# Tuning a nanobody against a ferredoxin-type domain

The starting design is a 123-residue nanobody that sits against a 4Fe-4S ferredoxin-type domain-containing protein, using all three CDR loops and part of its framework. Every structure and outcome here is computed, so each is a prediction of binding rather than a measurement.

Target: MRVDGTFIGVQVDDAAAQDGAIAAKLTEVCPVDIFADAGGTVQVVEGNVDECVLCRLCMDATPAGTVTILKLYDDEATLA

Starting nanobody: QVQLQESGGGLVQAGGSLRLSCAASGQTFSIRAMGWFRQAPGKEREFVALIMMERGTTYYADSVQGRFTISRDNAETTVYLQMNSLKPEDTAVYYCAAFLYHGGGYYYDEQYWGQGTQVTVSS

Predicted starting complex, target first:
């Protein structure tokens, strides 16, 4: 799944988005509440996406390839 | 382009208090948010507190809500972390971080980190 704000895109692997443990973890770690747990699935809160501070906590807390953060202002370069 | 200097760490008894400071210097006009993160030995770095510099909105990890307060000095680009009712579980290296505006000509580094200050809470 992918949800874009103006400056930031948030991508979550489709299979991982159905994993209740991933949904809970992402909801827990994001400082600005970009993620929510929608009945055991990942919800990306579109209104909060541009509040991202690029801290990498969501990417670090989940398996590689689970979450991708895209810098839309930089030709969709991924946050490393 | 932005340098962060932490201070205020140390050894304190459980139930005690410490105040951490982080002074930012350099091209500080581009800083959107400043905050504190911590890492205990063998654990991942975790979020503690964040303040948005323009509006002053604050965010806290659940584990510190009600015990820690982040604030800033309006005259200087300095943030503080007041840590009250400290527990042994708060023992960690505390890192200051600065996060820049994304987009609009701020293309260089998007975040900066301090070197860390040790906080040790003894029982």

Numbering is sequential along each chain, with no antibody scheme. The nanobody's Phe37, Leu50 and Phe99 gather around the target's Val53, Cys55 and Leu57, while its Phe47 and Tyr59 cover the target's Pro31. Its Arg32 and His102 hydrogen-bond to the backbone of the target's Asp50.

All swaps are in the nanobody. Each mutant is compared with the parent sequence, the best design up to that point.

## G103I

Q: Gly103 in CDR3 only grazes the target's Tyr73. What does isoleucine do here?

A: Predicted affinity is lower, and the mutant has no reliable binding position. A side chain that branches so near the backbone may restrict the loop's shape.

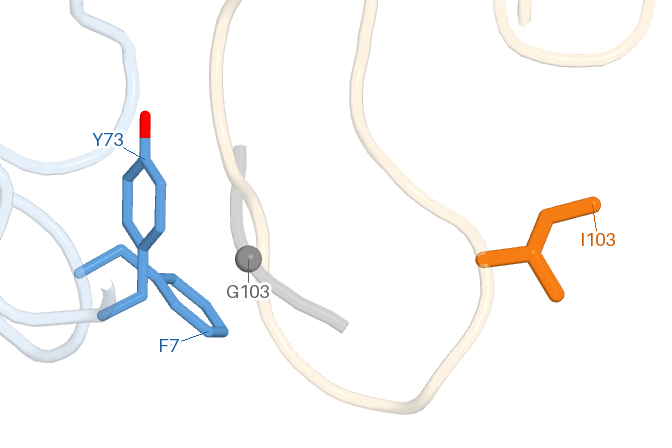
G103I overlaid on the parent complex near Phe7 and Tyr73, with old side chains gray, new ones orange and target residues blue. Dashes in these pictures mark polar contacts in a single prediction; the description keeps to bonds found in a majority of the models.

## Y59D, G103D and E110D

Q: Tyr59 in CDR2 rests on the target's Pro31 and Val32. In CDR3, Gly103 grazes its Tyr73, and Glu110 lies against its Leu54 and pairs with its Lys71. What if all three become aspartate?

A: Predicted affinity is about the same, so the parent sequence stays. The nanobody docks differently, with Asp59 forming a salt bridge to Lys71 and a hydrogen bond to Tyr73, while Asp103 and Asp110 make no lasting contact. The new contacts may simply offset those lost.

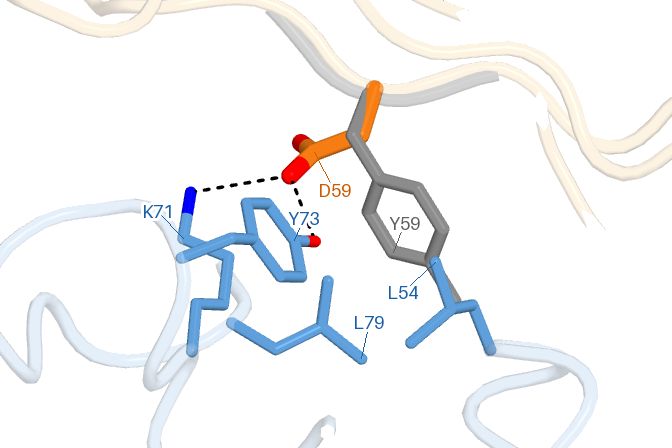
Y59D near the target's Leu54, Lys71, Tyr73 and Leu79, with the parent overlaid on the new arrangement.

## E54R, T57I and Q111D

Q: Glu54 and Thr57 in CDR2 have no regular target contact, while Gln111 in CDR3 hydrogen-bonds to the backbone of the target's Leu54. How do these three swaps fare?

A: They lower predicted affinity and leave the docking uncertain. Aspartate cannot donate a hydrogen bond as glutamine can, which might matter, but the three effects cannot be separated.

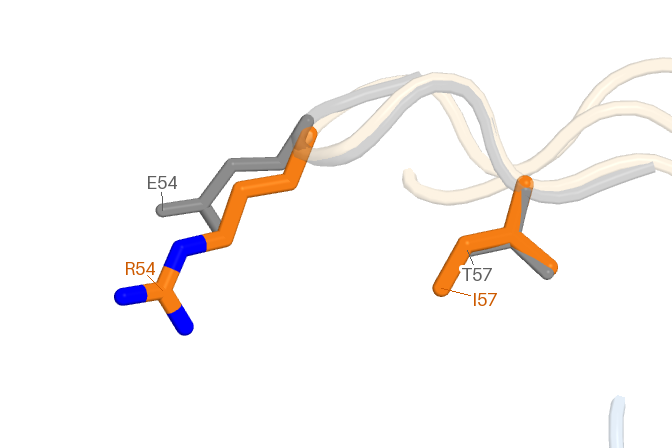
T57I and E54R overlaid on the parent complex, with no target residue close enough to draw.

## E110Q

Q: Glu110 touches the target's Leu54 and forms a salt bridge with its Lys71. What happens with glutamine, similar in shape but neutral?

A: The mutant has lower predicted affinity and no dependable fit. This binding arrangement probably benefits from a negative charge facing Lys71.

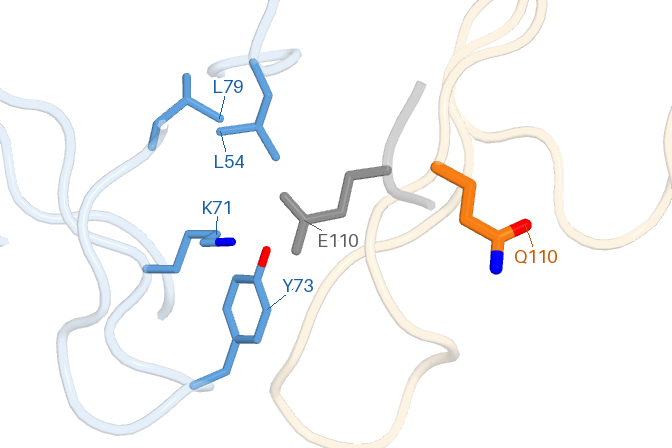
E110Q beside the target's Leu54, Lys71, Tyr73 and Leu79.

## Q111N

Q: Gln111 hydrogen-bonds to the backbone of the target's Leu54. What if its side chain is one carbon shorter?

A: Predicted affinity drops, and no convincing complex forms. Asparagine keeps the amide, so its shorter reach may be the difficulty in this version of the loop.

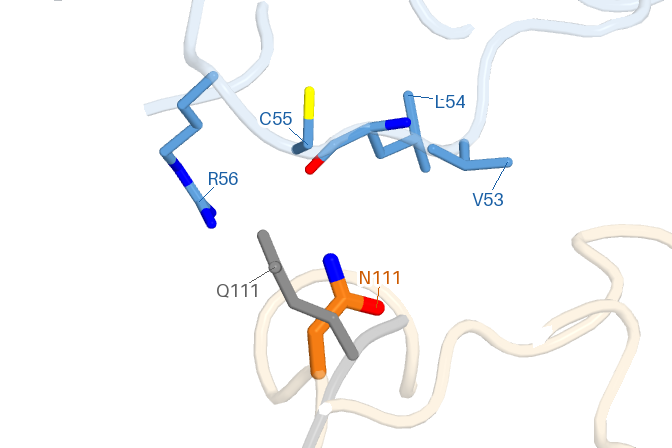
Q111N overlaid on the parent complex near the target's Val53, Leu54, Cys55 and Arg56.

## H102Y and Q111N

Q: His102 in CDR3 sits against the target's Phe7, Ile8 and Tyr73 and hydrogen-bonds to its Asp50 backbone. Gln111 bonds to its Leu54 backbone. What do tyrosine and asparagine do together?

A: Predicted affinity is higher, and this becomes the parent sequence. Tyr102 keeps histidine's contacts, adding packing against Leu54 and a hydrogen bond to the Cys52 backbone. Asn111 retains the Leu54 bond.

Since Q111N alone loses ground, the gain points to H102Y. Its larger ring probably fills the hydrophobic patch better while its hydroxyl reaches the backbone.

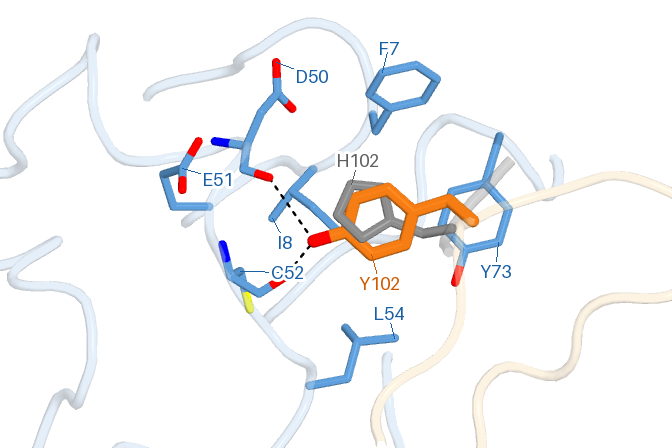
H102Y among the target's Phe7, Ile8, Asp50, Glu51, Cys52, Leu54 and Tyr73.

## Y102H and N111D

Q: Tyr102 fills the target's Phe7 patch, and Asn111 bonds to its Leu54 backbone. What about histidine and aspartate in their places?

A: Predicted affinity falls sharply, with no clear docking. The mutant gives up tyrosine's extra contacts and the amide at 111, and both losses may contribute.

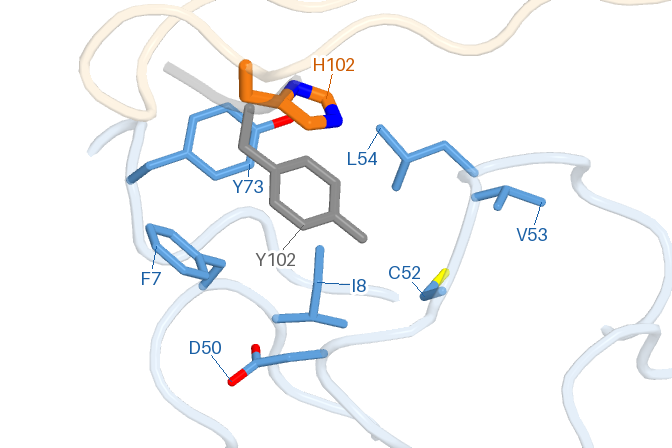
Y102H overlaid on the parent complex near target residues including Phe7, Ile8, Leu54 and Tyr73.

## Y59F

Q: Tyr59 lies on the target's Pro31 and Val32. What does removing its hydroxyl do?

A: The result is far lower predicted affinity and no trustworthy placement. Phenylalanine should offer similar packing, so those contacts do not explain it. The hydroxyl may suit the nearby acidic residues of the target.

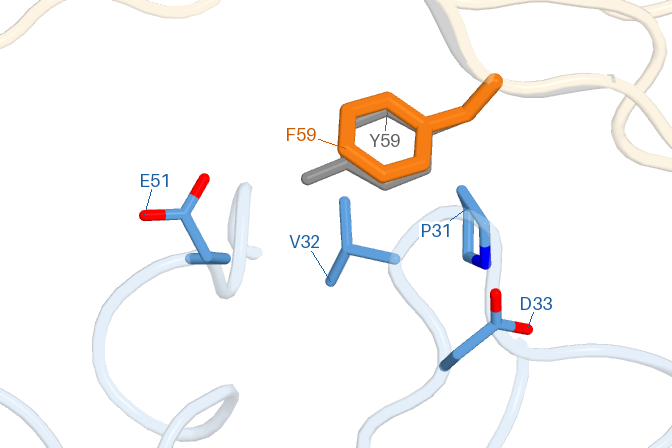
Y59F beside the target's Pro31, Val32, Asp33 and Glu51.

## Y102L and G103V

Q: Tyr102 packs into the target's Phe7 patch and bonds to its Asp50 and Cys52 backbone, while Gly103 skims its Tyr73. How does an aliphatic pair compare?

A: Predicted affinity is much lower, and the mutant finds no settled position. Leucine lacks the ring and hydroxyl, and valine branches near the backbone as isoleucine does. Either could be responsible.

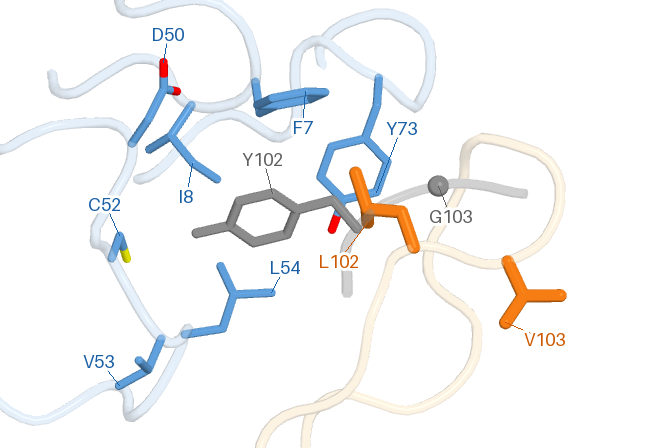
Y102L and G103V overlaid on the parent complex near target residues including Phe7, Asp50, Cys52 and Tyr73.

## R55L

Q: In the parent sequence, Arg55 in CDR2 forms a salt bridge with the target's Glu51. What happens with leucine?

A: Predicted affinity rises, and the swap is carried forward. Leu55 has no steady partner, but the nanobody's Phe37 gains contact with the target's Pro31, and its Tyr59 now hydrogen-bonds to Glu51. Removing arginine may let the interface settle differently, though the contacts leave the cause uncertain.

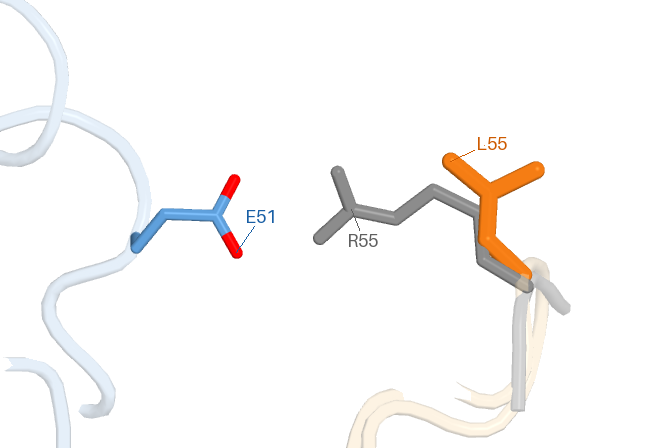
R55L near the target's Glu51.

## Y59W

Q: Tyr59 now touches the target's Val32 as well as bonding to its Glu51. How does tryptophan fare?

A: Predicted affinity is far lower, with no credible docking. Tryptophan is bulkier and places its hydrogen-bond donor elsewhere. Together with Y59F, this suggests that the present arrangement needs both tyrosine's shape and its hydroxyl.

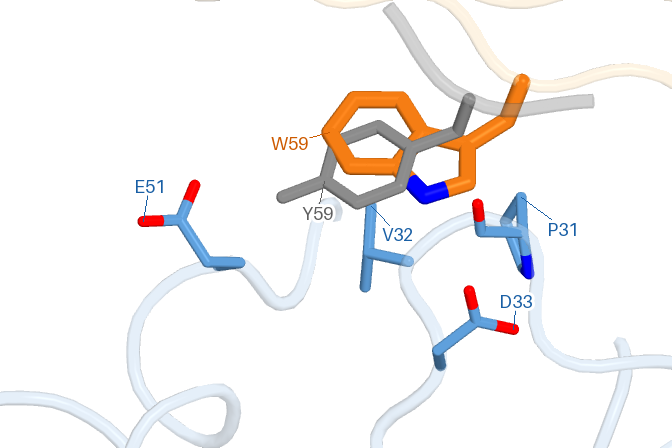
Y59W beside the target's Pro31, Val32, Asp33 and Glu51.

## D109W

Q: Asp109 in CDR3 currently holds the salt bridge to the target's Lys71. What if it becomes tryptophan?

A: A large drop in predicted affinity follows, and the binding position is unresolved. The swap removes the charge pairing and adds a ring that may crowd the site. As with E110Q, Lys71 loses its acidic partner.

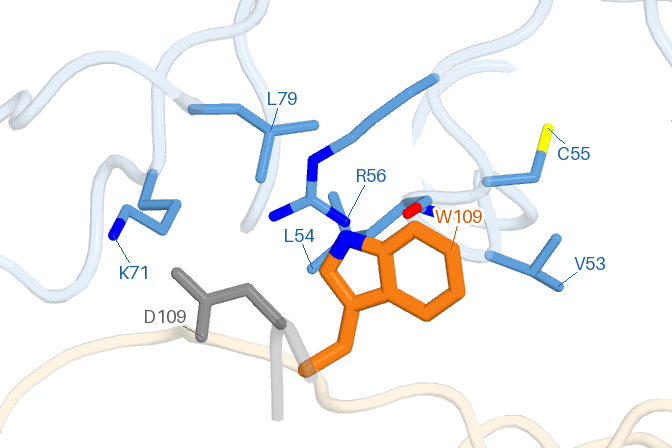
D109W overlaid on the parent complex near target residues including Arg56, Lys71 and Leu79.

## F99N

Q: Phe99 in CDR3 presses against the target's Val53 and Cys55. What does asparagine do there?

A: It lowers predicted affinity greatly, leaving no reliable complex. A small polar amide probably cannot replace the ring's broad contact with these nonpolar loop residues.

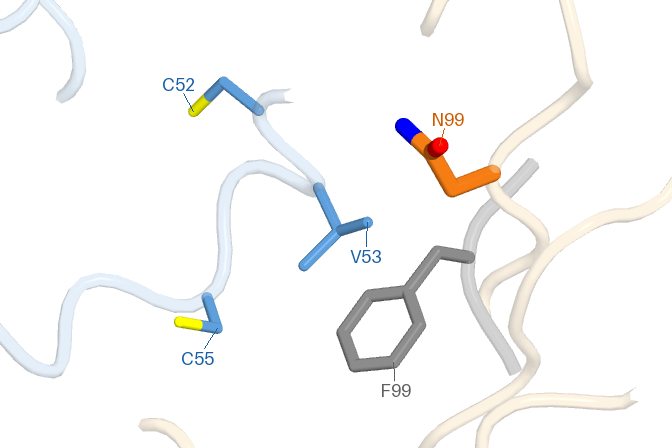
F99N beside the target's Cys52, Val53 and Cys55.

## F99V, Y107K and Y108N

Q: Phe99 covers the target's Val53 and Cys55, while Tyr107 and Tyr108 make no consistent target contact. What happens when CDR3 exchanges all three rings?

A: Predicted affinity is far lower, and the docking is uncertain. Valine is hydrophobic but may be too small for position 99. The tyrosines could also support the loop, so no single swap can be blamed.

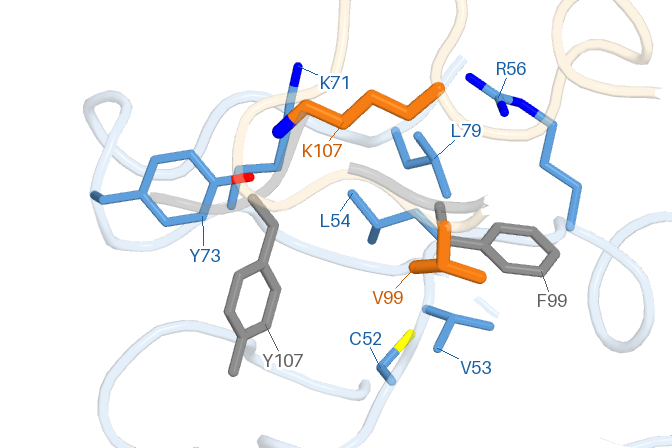
Y107K and F99V overlaid on the parent complex near target residues including Val53, Lys71 and Tyr73.

## G104Y

Q: Gly104 in CDR3 has no lasting contact with the target. What does a tyrosine change?

A: This mutant has higher predicted affinity and becomes the parent sequence. Tyr104 packs against the target's Phe7, probably covering more of the aromatic patch.

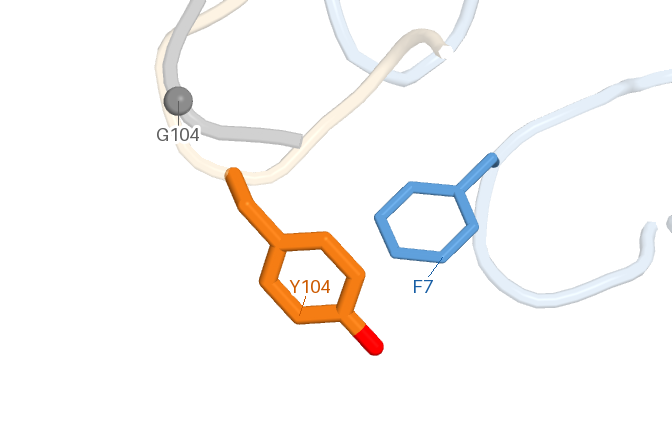
G104Y beside the target's Phe7.

## Y102N, G103Y and Y107F

Q: Tyr102 occupies the target's Phe7, Ile8, Leu54 and Tyr73 patch and bonds to its backbone. Gly103 brushes that patch, and Tyr107 now touches the target's Tyr73 and Asp74. How do these three swaps fare?

A: Predicted affinity is higher, and all three are kept. Asn102 only skims Tyr73, and Tyr103 has no steady contact. Phe107 takes over the whole patch, and its backbone hydrogen-bonds to Tyr73. The nanobody's Tyr106 gains packing on Phe7 and Tyr73, and its Arg32 gains a bond to the target's Glu51 backbone.

The credit cannot be divided, but the patch seems to want an aromatic ring, which more than one loop position can supply. Position 103 evidently need not be glycine.

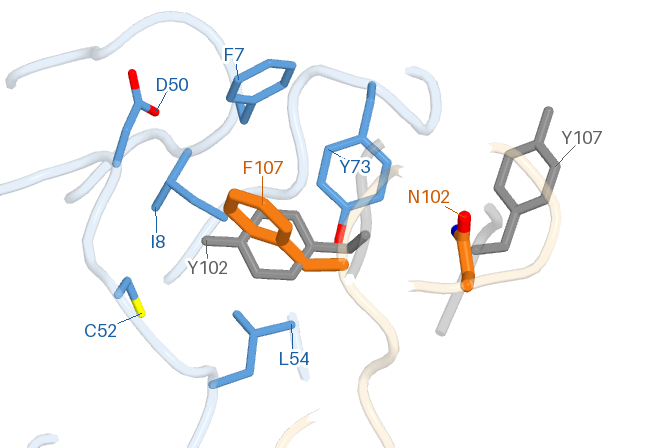
Y102N and Y107F near target residues including Phe7, Ile8, Leu54 and Tyr73, with the parent overlaid on the new arrangement.

## R32F

Q: Arg32 in CDR1 hydrogen-bonds to the backbone of the target's Asp50, Glu51 and Cys52. What about phenylalanine?

A: Predicted affinity falls steeply, with no dependable placement. The ring cannot donate hydrogen bonds, so this acidic stretch likely loses an anchor.

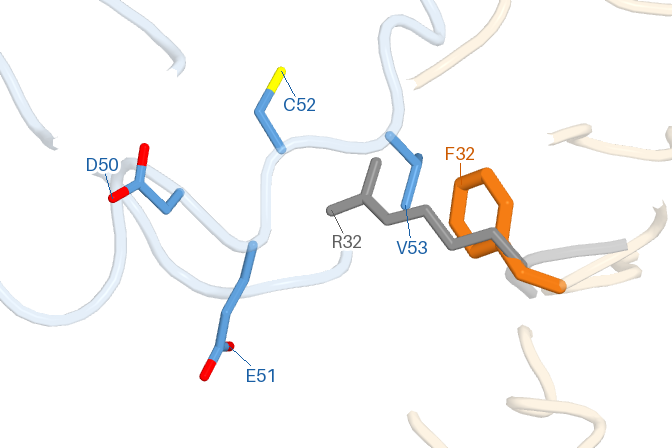
R32F beside the target's Asp50, Glu51, Cys52 and Val53.

## R32Q, L50I and M52L

Q: Arg32 grips that same backbone. In CDR2, Leu50 lightly touches the target's Pro31, Val32 and Val53, and Met52 its Glu51 and Val53. What do these swaps do together?

A: They give much lower predicted affinity and no convincing fit. Glutamine can donate hydrogen bonds but lacks arginine's reach and charge. That explanation agrees with R32F, although the CDR2 swaps may contribute.

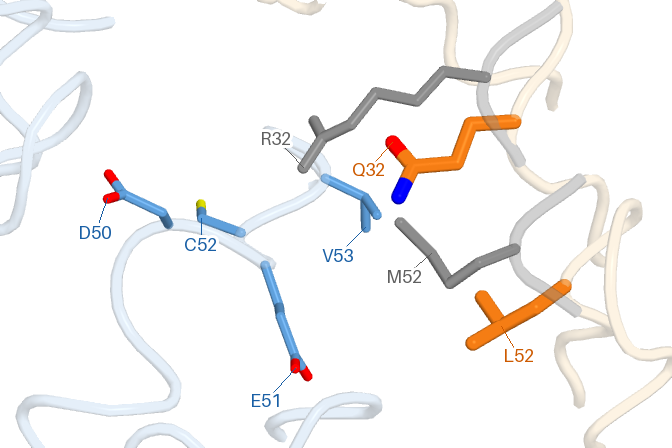
R32Q and M52L near the target's Asp50, Glu51, Cys52 and Val53.

## The best design

The best design carries R55L, Y102N, G103Y, G104Y, Y107F and Q111N. Its predicted affinity is far higher than the starting design's, and its interface is modelled with confidence.

Final nanobody: QVQLQESGGGLVQAGGSLRLSCAASGQTFSIRAMGWFRQAPGKEREFVALIMMELGTTYYADSVQGRFTISRDNAETTVYLQMNSLKPEDTAVYYCAAFLYNYYGYFYDENYWGQGTQVTVSS

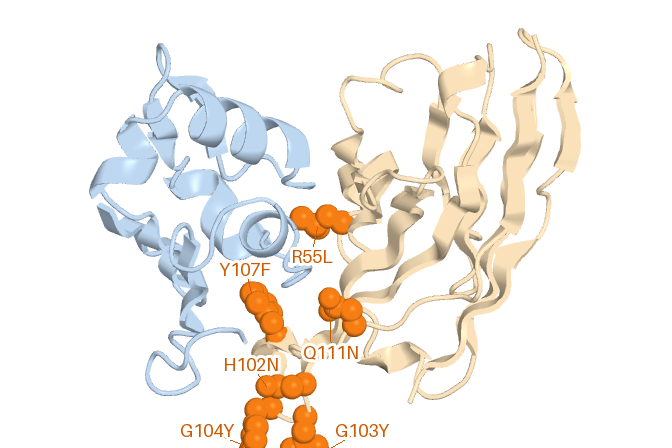
The final complex, with the target pale blue, the nanobody pale orange and side chains that differ from the start as orange spheres.

## What this target wants

The predictions favor aromatic cover for the target's Phe7, Ile8, Leu54 and Tyr73, supplied in the end by the nanobody's Phe107 and Tyr106. They also favor a large hydrophobic ring at nanobody position 99, against the target's Val53 and Cys55. Framework residues Phe37 and Phe47 cover the target's Leu57 and Pro31, though neither is varied here.

Around that packing, the favored polar groups are arginine at 32 for the target's Asp50 to Cys52 backbone, tyrosine at 59 for its Pro31, Val32 and Glu51, an acid at 109 for its Lys71, and an amide at 111 for its Leu54 backbone.

The predictions argue against replacing Arg32, shrinking Phe99, putting another aromatic at 59 or removing Lys71's acidic partner. Aspartate at 111 and isoleucine or valine at 103 also look unfavorable, though mostly on evidence from combined swaps. Not every salt bridge needs preserving: predicted affinity is higher with leucine at 55 than with the arginine that pairs with the target's Glu51.